Biochemist: Which surface does this minibinder cover on its target, a bacterial HTH ArsR-type domain-containing protein?

The target sequence is: MEHGQAVWLPGDETRRWELHAKFFDGLANPTRLKIIEFLLERGEMNVSQITEAVGMSQSQVSNQLACLKWCGYVTSRSEGKFVYYRVTDPRIREIIRLARAVVADNAEHVRSCTRMGQG

The starting binder is: GPMTAEEVLKAIMNIDPNPKEIAKLLKQLLKALKKDKSISKEDLKSLAEFLKDLKENYKQAAESGDGEDFDWEEFAEIFDQIFKAIAELIKAQ

In silico complex, binder last:
């Protein structure tokens, strides 16, 4: 069964966990989070506007915008010479809000964990 | 050793590479695609869509001239070779 309707495949629960982990991996990058937060705050933005807001090179922003689109967090449209990006699912705003709240309440633990994992 | 296609794509996503690093990664992707005939048609089409967006973004960066210093003709050629490799892999299935 090639569709997600095969409820008895041995990997269904494992595949769910893997997809959920992959979803969070798509957000687990400071540049991607920064881009998403500006798009949520300001609405639809073109690449130049995003680059200015994020304060990084256009190539770095462009790399992460392509990744965000590929993972389904943003979509784009062309208007003349410009490509405009927007967040595809408004529920991402609430996910980001809740993540910020958890981090604010647990900053020491989060900081210490990533420090050990980062060397 | 040579990187797999998956390893290259993960590097692009997780390193925030500059243009020279991206060019090297794209060349590694081309090598991996020439060696690995097992990638599904669905995954190849998904990869092609990602690379189309990436190419367009680099084209716009080159046209803007805003602080970026990279060789667009080199990038365009690398992208075109990768799209050709993807097309051949899809055709073989």
């Amino acid at each position: 069964m090639e569709h997600g309707q095969a409820v008895w495949l041995p990997g269904d629960e494992t595949r769910r966990w893997e997809l959920h982990a992959k979803f969070f991996d798509g957000l687990a990058n400071p540049t991607r989070l920064k881009i998403i937060e500006f798009l949520l705050e300001r609405g639809e933005m073109n690449v130049s506007q995003i680059t200015e807001a994020v304060g990084m090179s256009q190539s770095q922003v462009s790399n992460q915008l392509a990744c965000l689109k590929w993972c389904g967090y943003v979509t784009s449209r062309s208007e003349g010479k410009f490509v405009y990006y927007r967040v595809t699912d408004p529920r991402i705003r609430e996910i980001i809000r809740l993540a910020r709240a958890v981090v604010a309440d647990n900053a020491e633990h989060v900081r210490s964990c990533t420090r050990m994992g980062q060397g | 050793g040579p990187m797999t296609a998956e390893e290259v794509l993960k590097a692009i996503m997780n390193i925030d590479p500059n243009p020279k690093e991206i060019a090297k990664l794209l060349k590694q992707l081309l090598k991996a695609l020439k060696k690995d005939k097992s990638i599904s048609k669905e995954d190849l089409k998904s990869l092609a869509e990602f690379l189309k967006d990436l190419k367009e973004n680099y084209k716009q960066a080159a046209e803007s001239g805003d602080g970026e210093d990279f060789d667009w003709e080199e990038f365009a050629e690398i992208f075109d070779q990768i799209f050709k490799a993807i097309a051949e892999l899809i055709k073989a299935q």

Structural biologist: Mainly the target helix running from Gln58 to Cys71, polar at one end and more hydrophobic around Ala66, Cys67 and Trp70, plus nearby Thr31 and Arg32. All structures and effects here are computed, not measured. Each variant mutates the template, the best binder so far.

Biochemist: What about serine 64 to alanine with glutamate 68 to aspartate? Ser64 grazes target Gln58, and Glu68 hydrogen-bonds to target Gln58 and Ser59.

Structural biologist: Computed binding is essentially unchanged, so the template stays. Asp68 makes no lasting contact, suggesting that the glutamate's exposed hydrogen bonds contribute little.

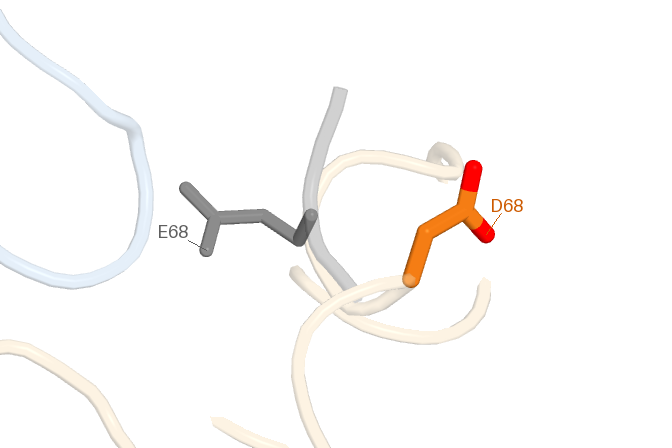
Glutamate 68 to aspartate, with the old binder overlaid on the new pose and no target residue near enough to draw; close-ups show old side chains gray, new ones orange and target residues blue. Here and below, any dashes link polar atoms that lie close in one sampled model; the text goes by what most predictions agree on, which may be fewer bonds.

Biochemist: Isoleucine 12 to valine with serine 46 to glycine? Ile12 brushes target Gln64 and Cys67, while Ser46 hydrogen-bonds to target Trp70.

Structural biologist: Computed binding goes down. Val12 gains a backbone hydrogen bond to Gln64, but Gly46 loses the bonds to Trp70, and glycine may also loosen the helix.

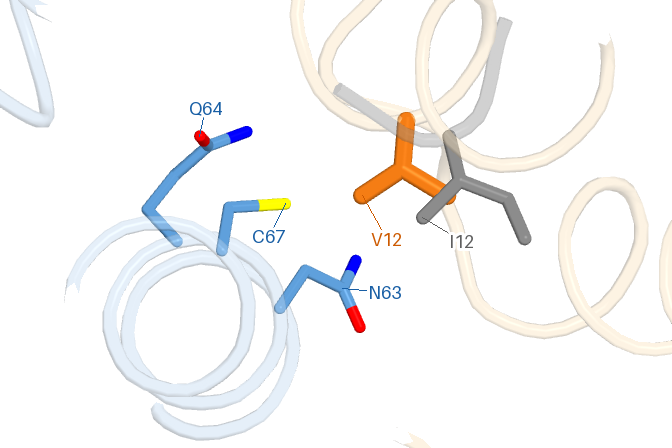
Isoleucine 12 to valine, beside target Asn63, Gln64 and Cys67.

Biochemist: Aspartate 16 to glutamate with phenylalanine 50 to lysine? Asp16 hydrogen-bonds to target Thr31 and Gln64; Phe50 lies against target Ala66, Cys67 and Trp70.

Structural biologist: This is a far poorer predicted binder, with no reliable placement. Putting a charge on that hydrophobic patch is the likelier cause, though the glutamate may contribute.

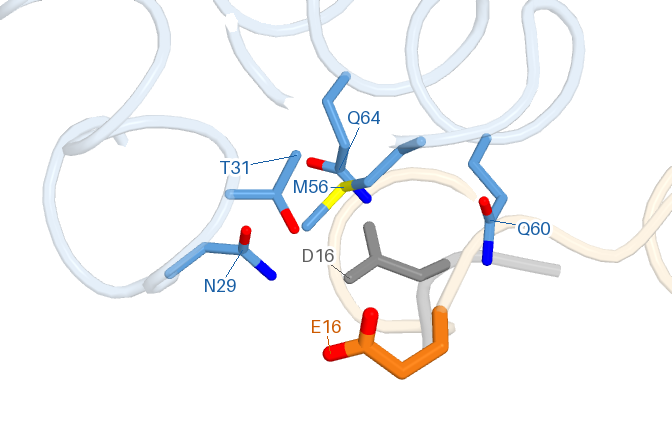
Aspartate 16 to glutamate, near target Thr31, Gln60 and Gln64.

Biochemist: And aspartate 16 to leucine with glutamate 68 to tyrosine, replacing the acids that bond to target Thr31, Gln64 and Ser59?

Structural biologist: It is predicted to bind more weakly. Tyr68 still bonds to Ser59, while Leu16 rests against target Gln60 and Gln64 without hydrogen bonds. That polar site probably wants a polar partner.

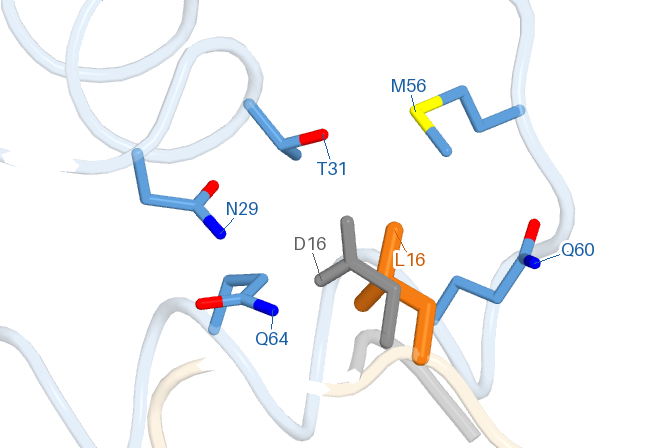
Aspartate 16 to leucine, near target Thr31, Gln60 and Gln64.

Biochemist: Leucine 9 to valine with aspartate 66 to threonine? Leu9 leans on target Trp70, and Asp66 hardly reaches target Gln58.

Structural biologist: Predicted binding holds about level, and the template stays. Val9 still meets Trp70, and Thr66 settles against Gln58. A smaller hydrophobic side chain seems sufficient at 9.

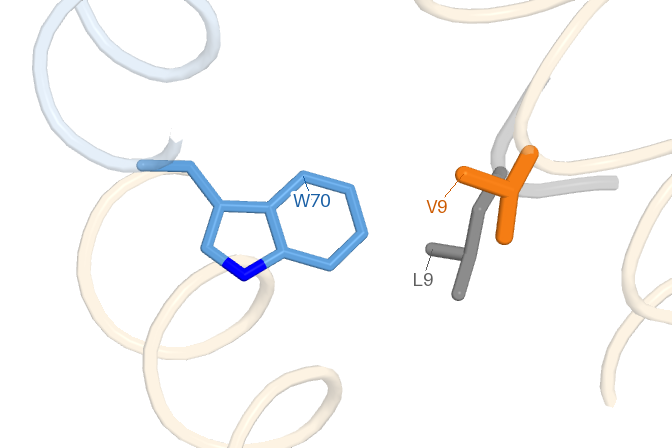
Leucine 9 to valine, beside target Trp70.

Biochemist: Methionine 13 to phenylalanine, with glutamate 68 to aspartate, beside target Ser59? Met13 contacts target Arg32 and Cys67, and its backbone bonds to target Arg32 and Gln64.

Structural biologist: The pair is computed to be roughly neutral and is not kept. Phe13 gains target Trp70 and Cys71 but gives up the Arg32 packing and Gln64 bond, perhaps an even trade. Asp68 here bonds to target Ser57 and Ser59.

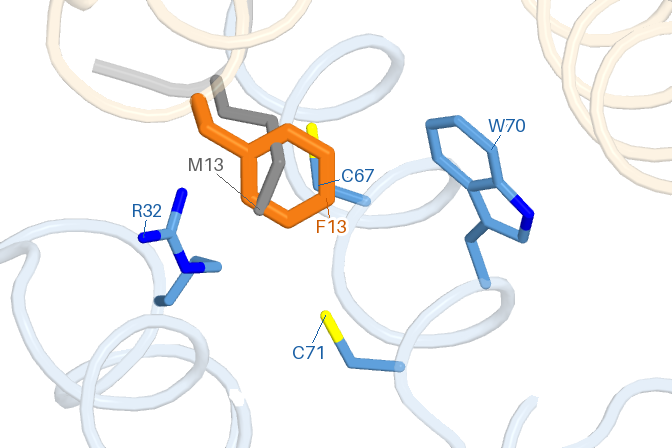
Methionine 13 to phenylalanine, with target Arg32, Cys67, Trp70 and Cys71.

Biochemist: Aspartate 16 to asparagine with proline 19 to alanine? Asp16 bonds to target Thr31 and Gln64, and Pro19 sits against target Ser59.

Structural biologist: Computed binding goes up, and this becomes the template. Asn16 hydrogen-bonds to target Gln60, Asn63 and Gln64, plausibly helped by an amide that both donates and accepts. Ala19, with a backbone NH that proline lacks, bonds to Ser59. Either mutation could be responsible.

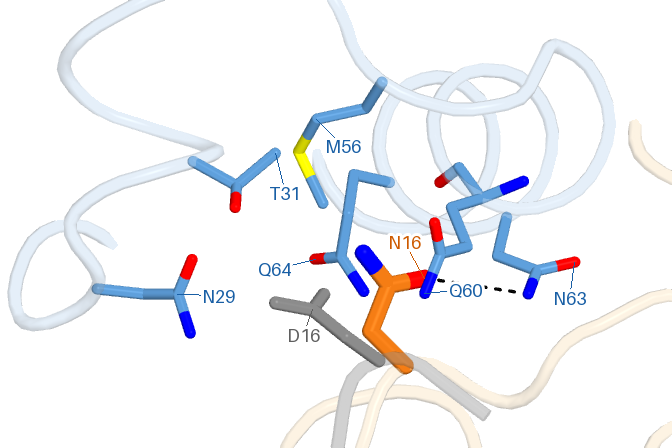
Aspartate 16 to asparagine, among target Thr31, Gln60, Asn63 and Gln64.

Biochemist: Isoleucine 22 to glutamate with leucine 47 to methionine? In this template they only skim target Asn63 and Trp70, respectively.

Structural biologist: They are predicted to destabilize the complex. Neither new residue engages much, and binder residues 12, 13 and 16 lose contacts. The glutamate may disturb the binder's own packing.

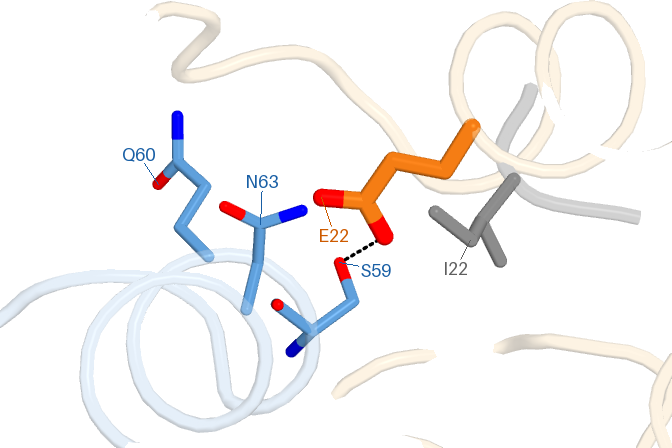
Isoleucine 22 to glutamate, near target Ser59, Gln60 and Asn63.

Biochemist: Asparagine 16 to tryptophan with glutamate 68 to asparagine? Asn16 bonds to target Gln60, Asn63 and Gln64, and Glu68 to target Ser59.

Structural biologist: Computed binding goes down sharply, leaving no trustworthy pose. Since position 68 tolerates aspartate, I suspect the bulky indole, which cannot reproduce the amide's bonds.

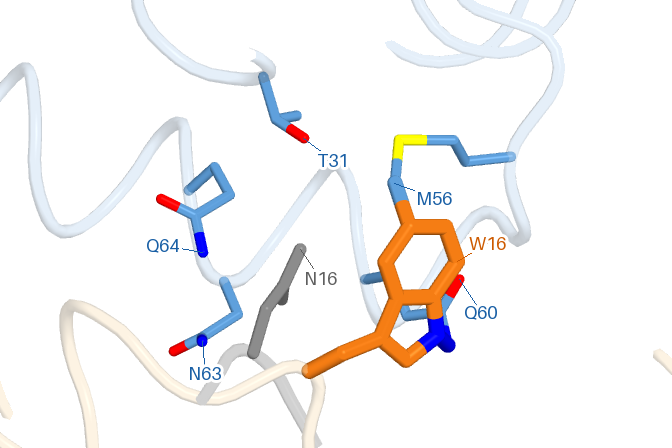
Asparagine 16 to tryptophan, near target Gln60, Asn63 and Gln64.

Biochemist: Asparagine 14 to glutamine with leucine 54 to valine? Asn14 lightly touches target Asn29 and Arg32; Leu54 packs against target Ala66.

Structural biologist: The variant is predicted to bind far more weakly, and its position is uncertain. Valine is shorter and less suited to helices, so it may leave Ala66 uncovered.

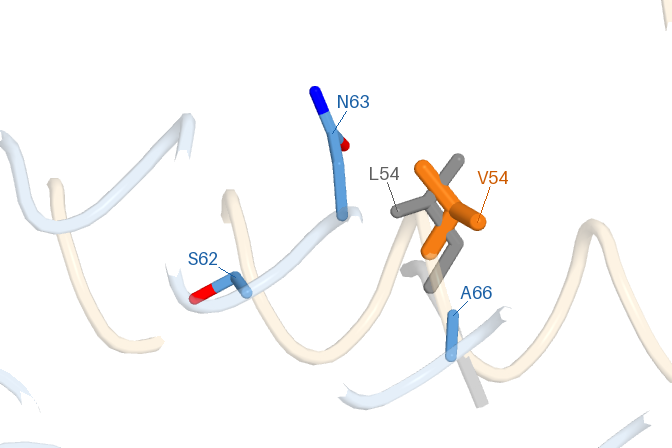
Leucine 54 to valine, near target Ser62, Asn63 and Ala66.

Biochemist: What if asparagine 14 to glutamine comes with serine 46 to lysine, at the hydrogen bond to target Trp70?

Structural biologist: That is computed to be unfavorable. Lys46 only brushes Trp70, so both replacements of Ser46 lose its bond. Gln14 remains peripheral and the complex still has a defined pose, which points toward Val54 in the previous variant.

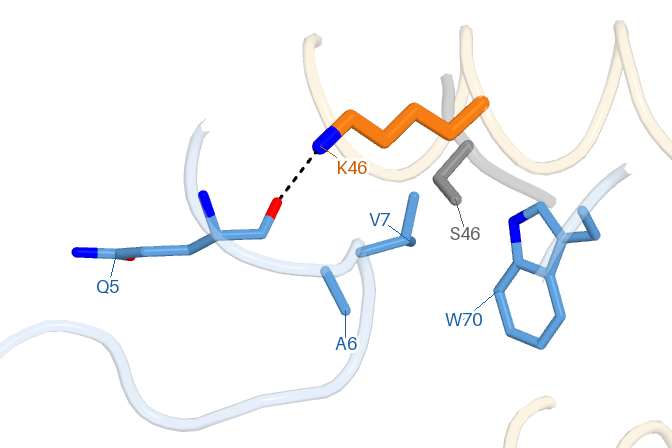
Serine 46 to lysine, near target Gln5, Ala6, Val7 and Trp70.

Biochemist: Isoleucine 12 to glutamate with glutamate 56 to aspartate? Ile12 now packs against target Asn63 and bonds through its backbone to target Gln64; Glu56 touches target Val83.

Structural biologist: It is a much poorer predicted binder. Neither new residue holds a contact, and binder Met13 and Asn16 lose packing. A charge at 12 may unsettle that whole stretch.

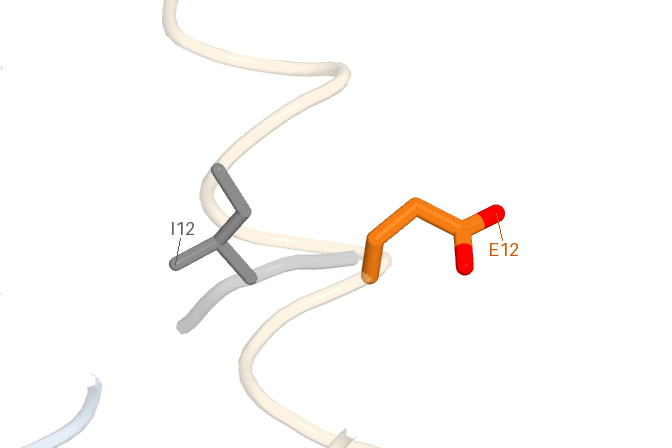
Isoleucine 12 to glutamate, with the old binder overlaid on the new pose and no target residue within drawing range.

Biochemist: Tyrosine 58 to glutamine with serine 64 to alanine? Tyr58 covers target Ser59 and bonds to target Asn63, while Ser64 now bonds to target Gln58.

Structural biologist: Computed binding goes down. The new glutamine bonds to both Ser59 and Asn63, but Ala64 loses its bond and binder Leu54 slips off target Ala66. Extra hydrogen bonds may not make up for a ring's packing.

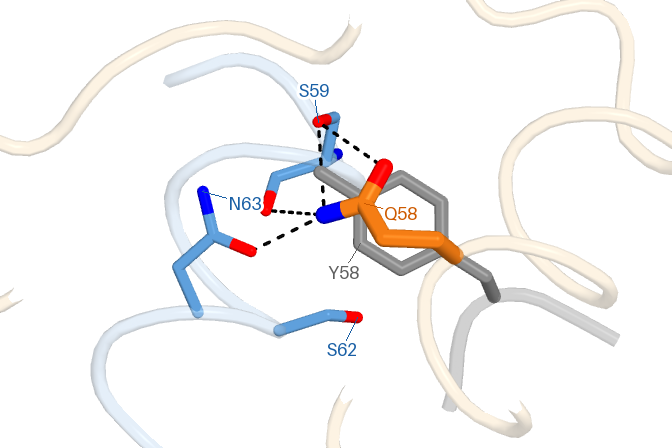
Tyrosine 58 to glutamine, with target Ser59, Ser62 and Asn63.

Biochemist: Aspartate 53 to serine with asparagine 57 to tryptophan? Asp53 forms a salt bridge with target Lys69, and Asn57 bonds to target Ser62 and Tyr85.

Structural biologist: These are predicted to destabilize the complex severely, and no dependable pose emerges. Losing the charge pair could be responsible, as could crowding a polar site with tryptophan.

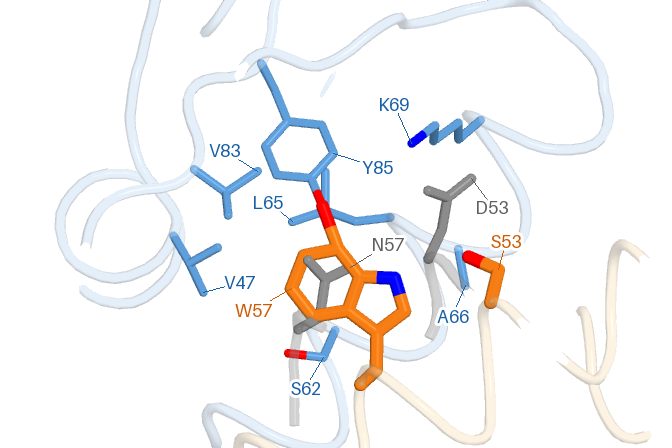
Asparagine 57 to tryptophan and aspartate 53 to serine, near target Ser62, Lys69 and Tyr85.

Biochemist: Leucine 47 to glutamate with leucine 54 to asparagine? Leu47 is at the fringe of target Trp70, and Leu54 rests on target Ala66.

Structural biologist: Computed binding goes down steeply, with no credible docking. Two polar replacements probably weaken both the binder's core and its hydrophobic contact with the target.

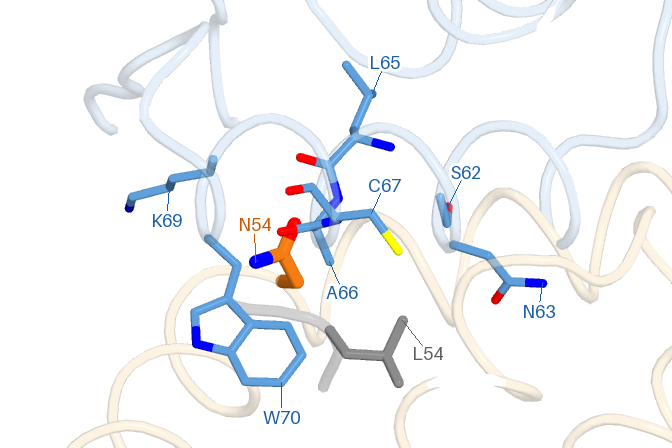
Leucine 54 to asparagine, overlaid on the earlier design's pose, near target Asn63, Ala66 and Trp70.

Biochemist: Isoleucine 12 to histidine with glutamate 68 to lysine? The old residues contact target Asn63 and Gln64, and target Ser59, respectively.

Structural biologist: Weaker binding is predicted. His12 bonds to Asn63, but Lys68 makes no stable contact, and binder Met13 and Asn16 each lose a contact with Gln64. Isoleucine's shape may help seat those neighbors.

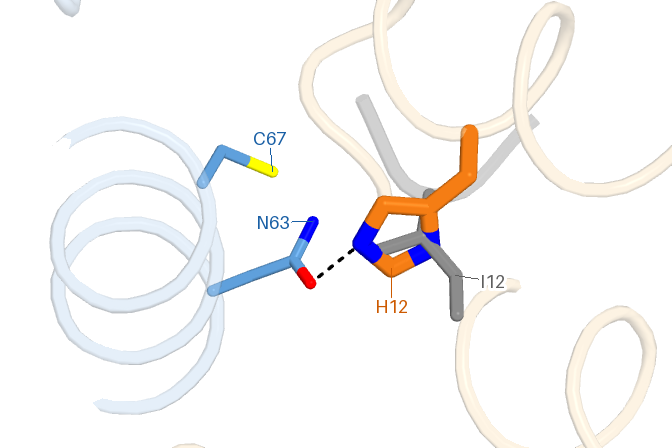
Isoleucine 12 to histidine, beside target Asn63 and Cys67.

Biochemist: Alanine 19 to glycine with glutamine 60 to glutamate? Ala19's backbone bonds to target Ser59, and the binder's Gln60 lies against target Val47.

Structural biologist: This is predicted to bind far more tightly and becomes the template. Gly19 keeps the backbone bond. Glu60 packs against target Asn46, Val47 and Phe82, and hydrogen-bonds to target Ser48 and the backbones of Val47, Ser48 and Val83. A carboxylate suits the free NH groups at the start of that target helix, so Glu60 is the likelier cause, though it is not isolated.

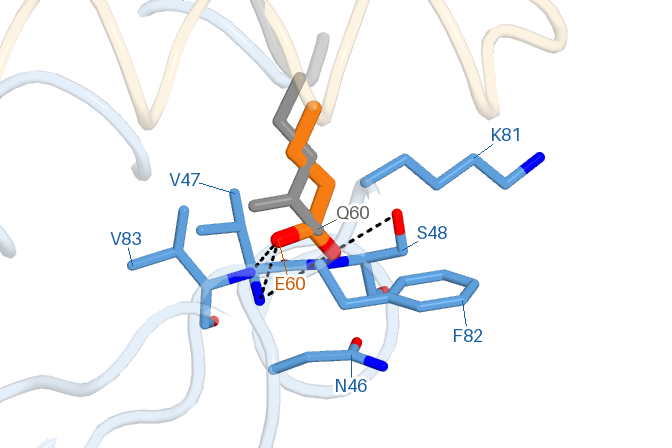
Glutamine 60 to glutamate, with target Asn46, Val47, Ser48, Phe82 and Val83.

Biochemist: Which design is best overall?

Structural biologist: That one, carrying Asn16, Gly19 and Glu60. It is a far better predicted binder than the start, with a confidently modelled interface.

Its sequence is: GPMTAEEVLKAIMNINPNGKEIAKLLKQLLKALKKDKSISKEDLKSLAEFLKDLKENYKEAAESGDGEDFDWEEFAEIFDQIFKAIAELIKAQ

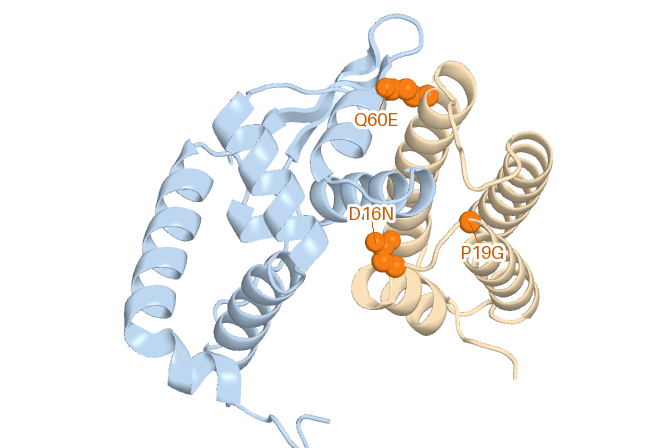
The final complex, target pale blue and binder pale orange, with side chains that differ from the start as orange spheres.

Biochemist: So what does this target want from a binder?

Structural biologist: The predictions favor a hydrophobic center with well-fitted polar groups around it. Binder Phe50 and Leu54 cover the target's Ala66, Cys67 and Trp70 patch, supported by hydrophobic residues at 9, 12 and 13. Around them, the favored arrangement has a small amide at 16 facing target Gln60, Asn63 and Gln64, a small residue at 19, and a carboxylate at 60 facing target Val47 and Ser48. Binder Ser46, Asp53, Asn57 and Tyr58 are worth keeping for their bonds to target Trp70, Lys69, Ser62 and Asn63, respectively.

Because the mutations come in pairs, individual assignments remain inferences. Still, the predictions disfavor charges at 12, 22 and 50, tryptophan at 16 or 57, and a shorter or polar side chain at 54.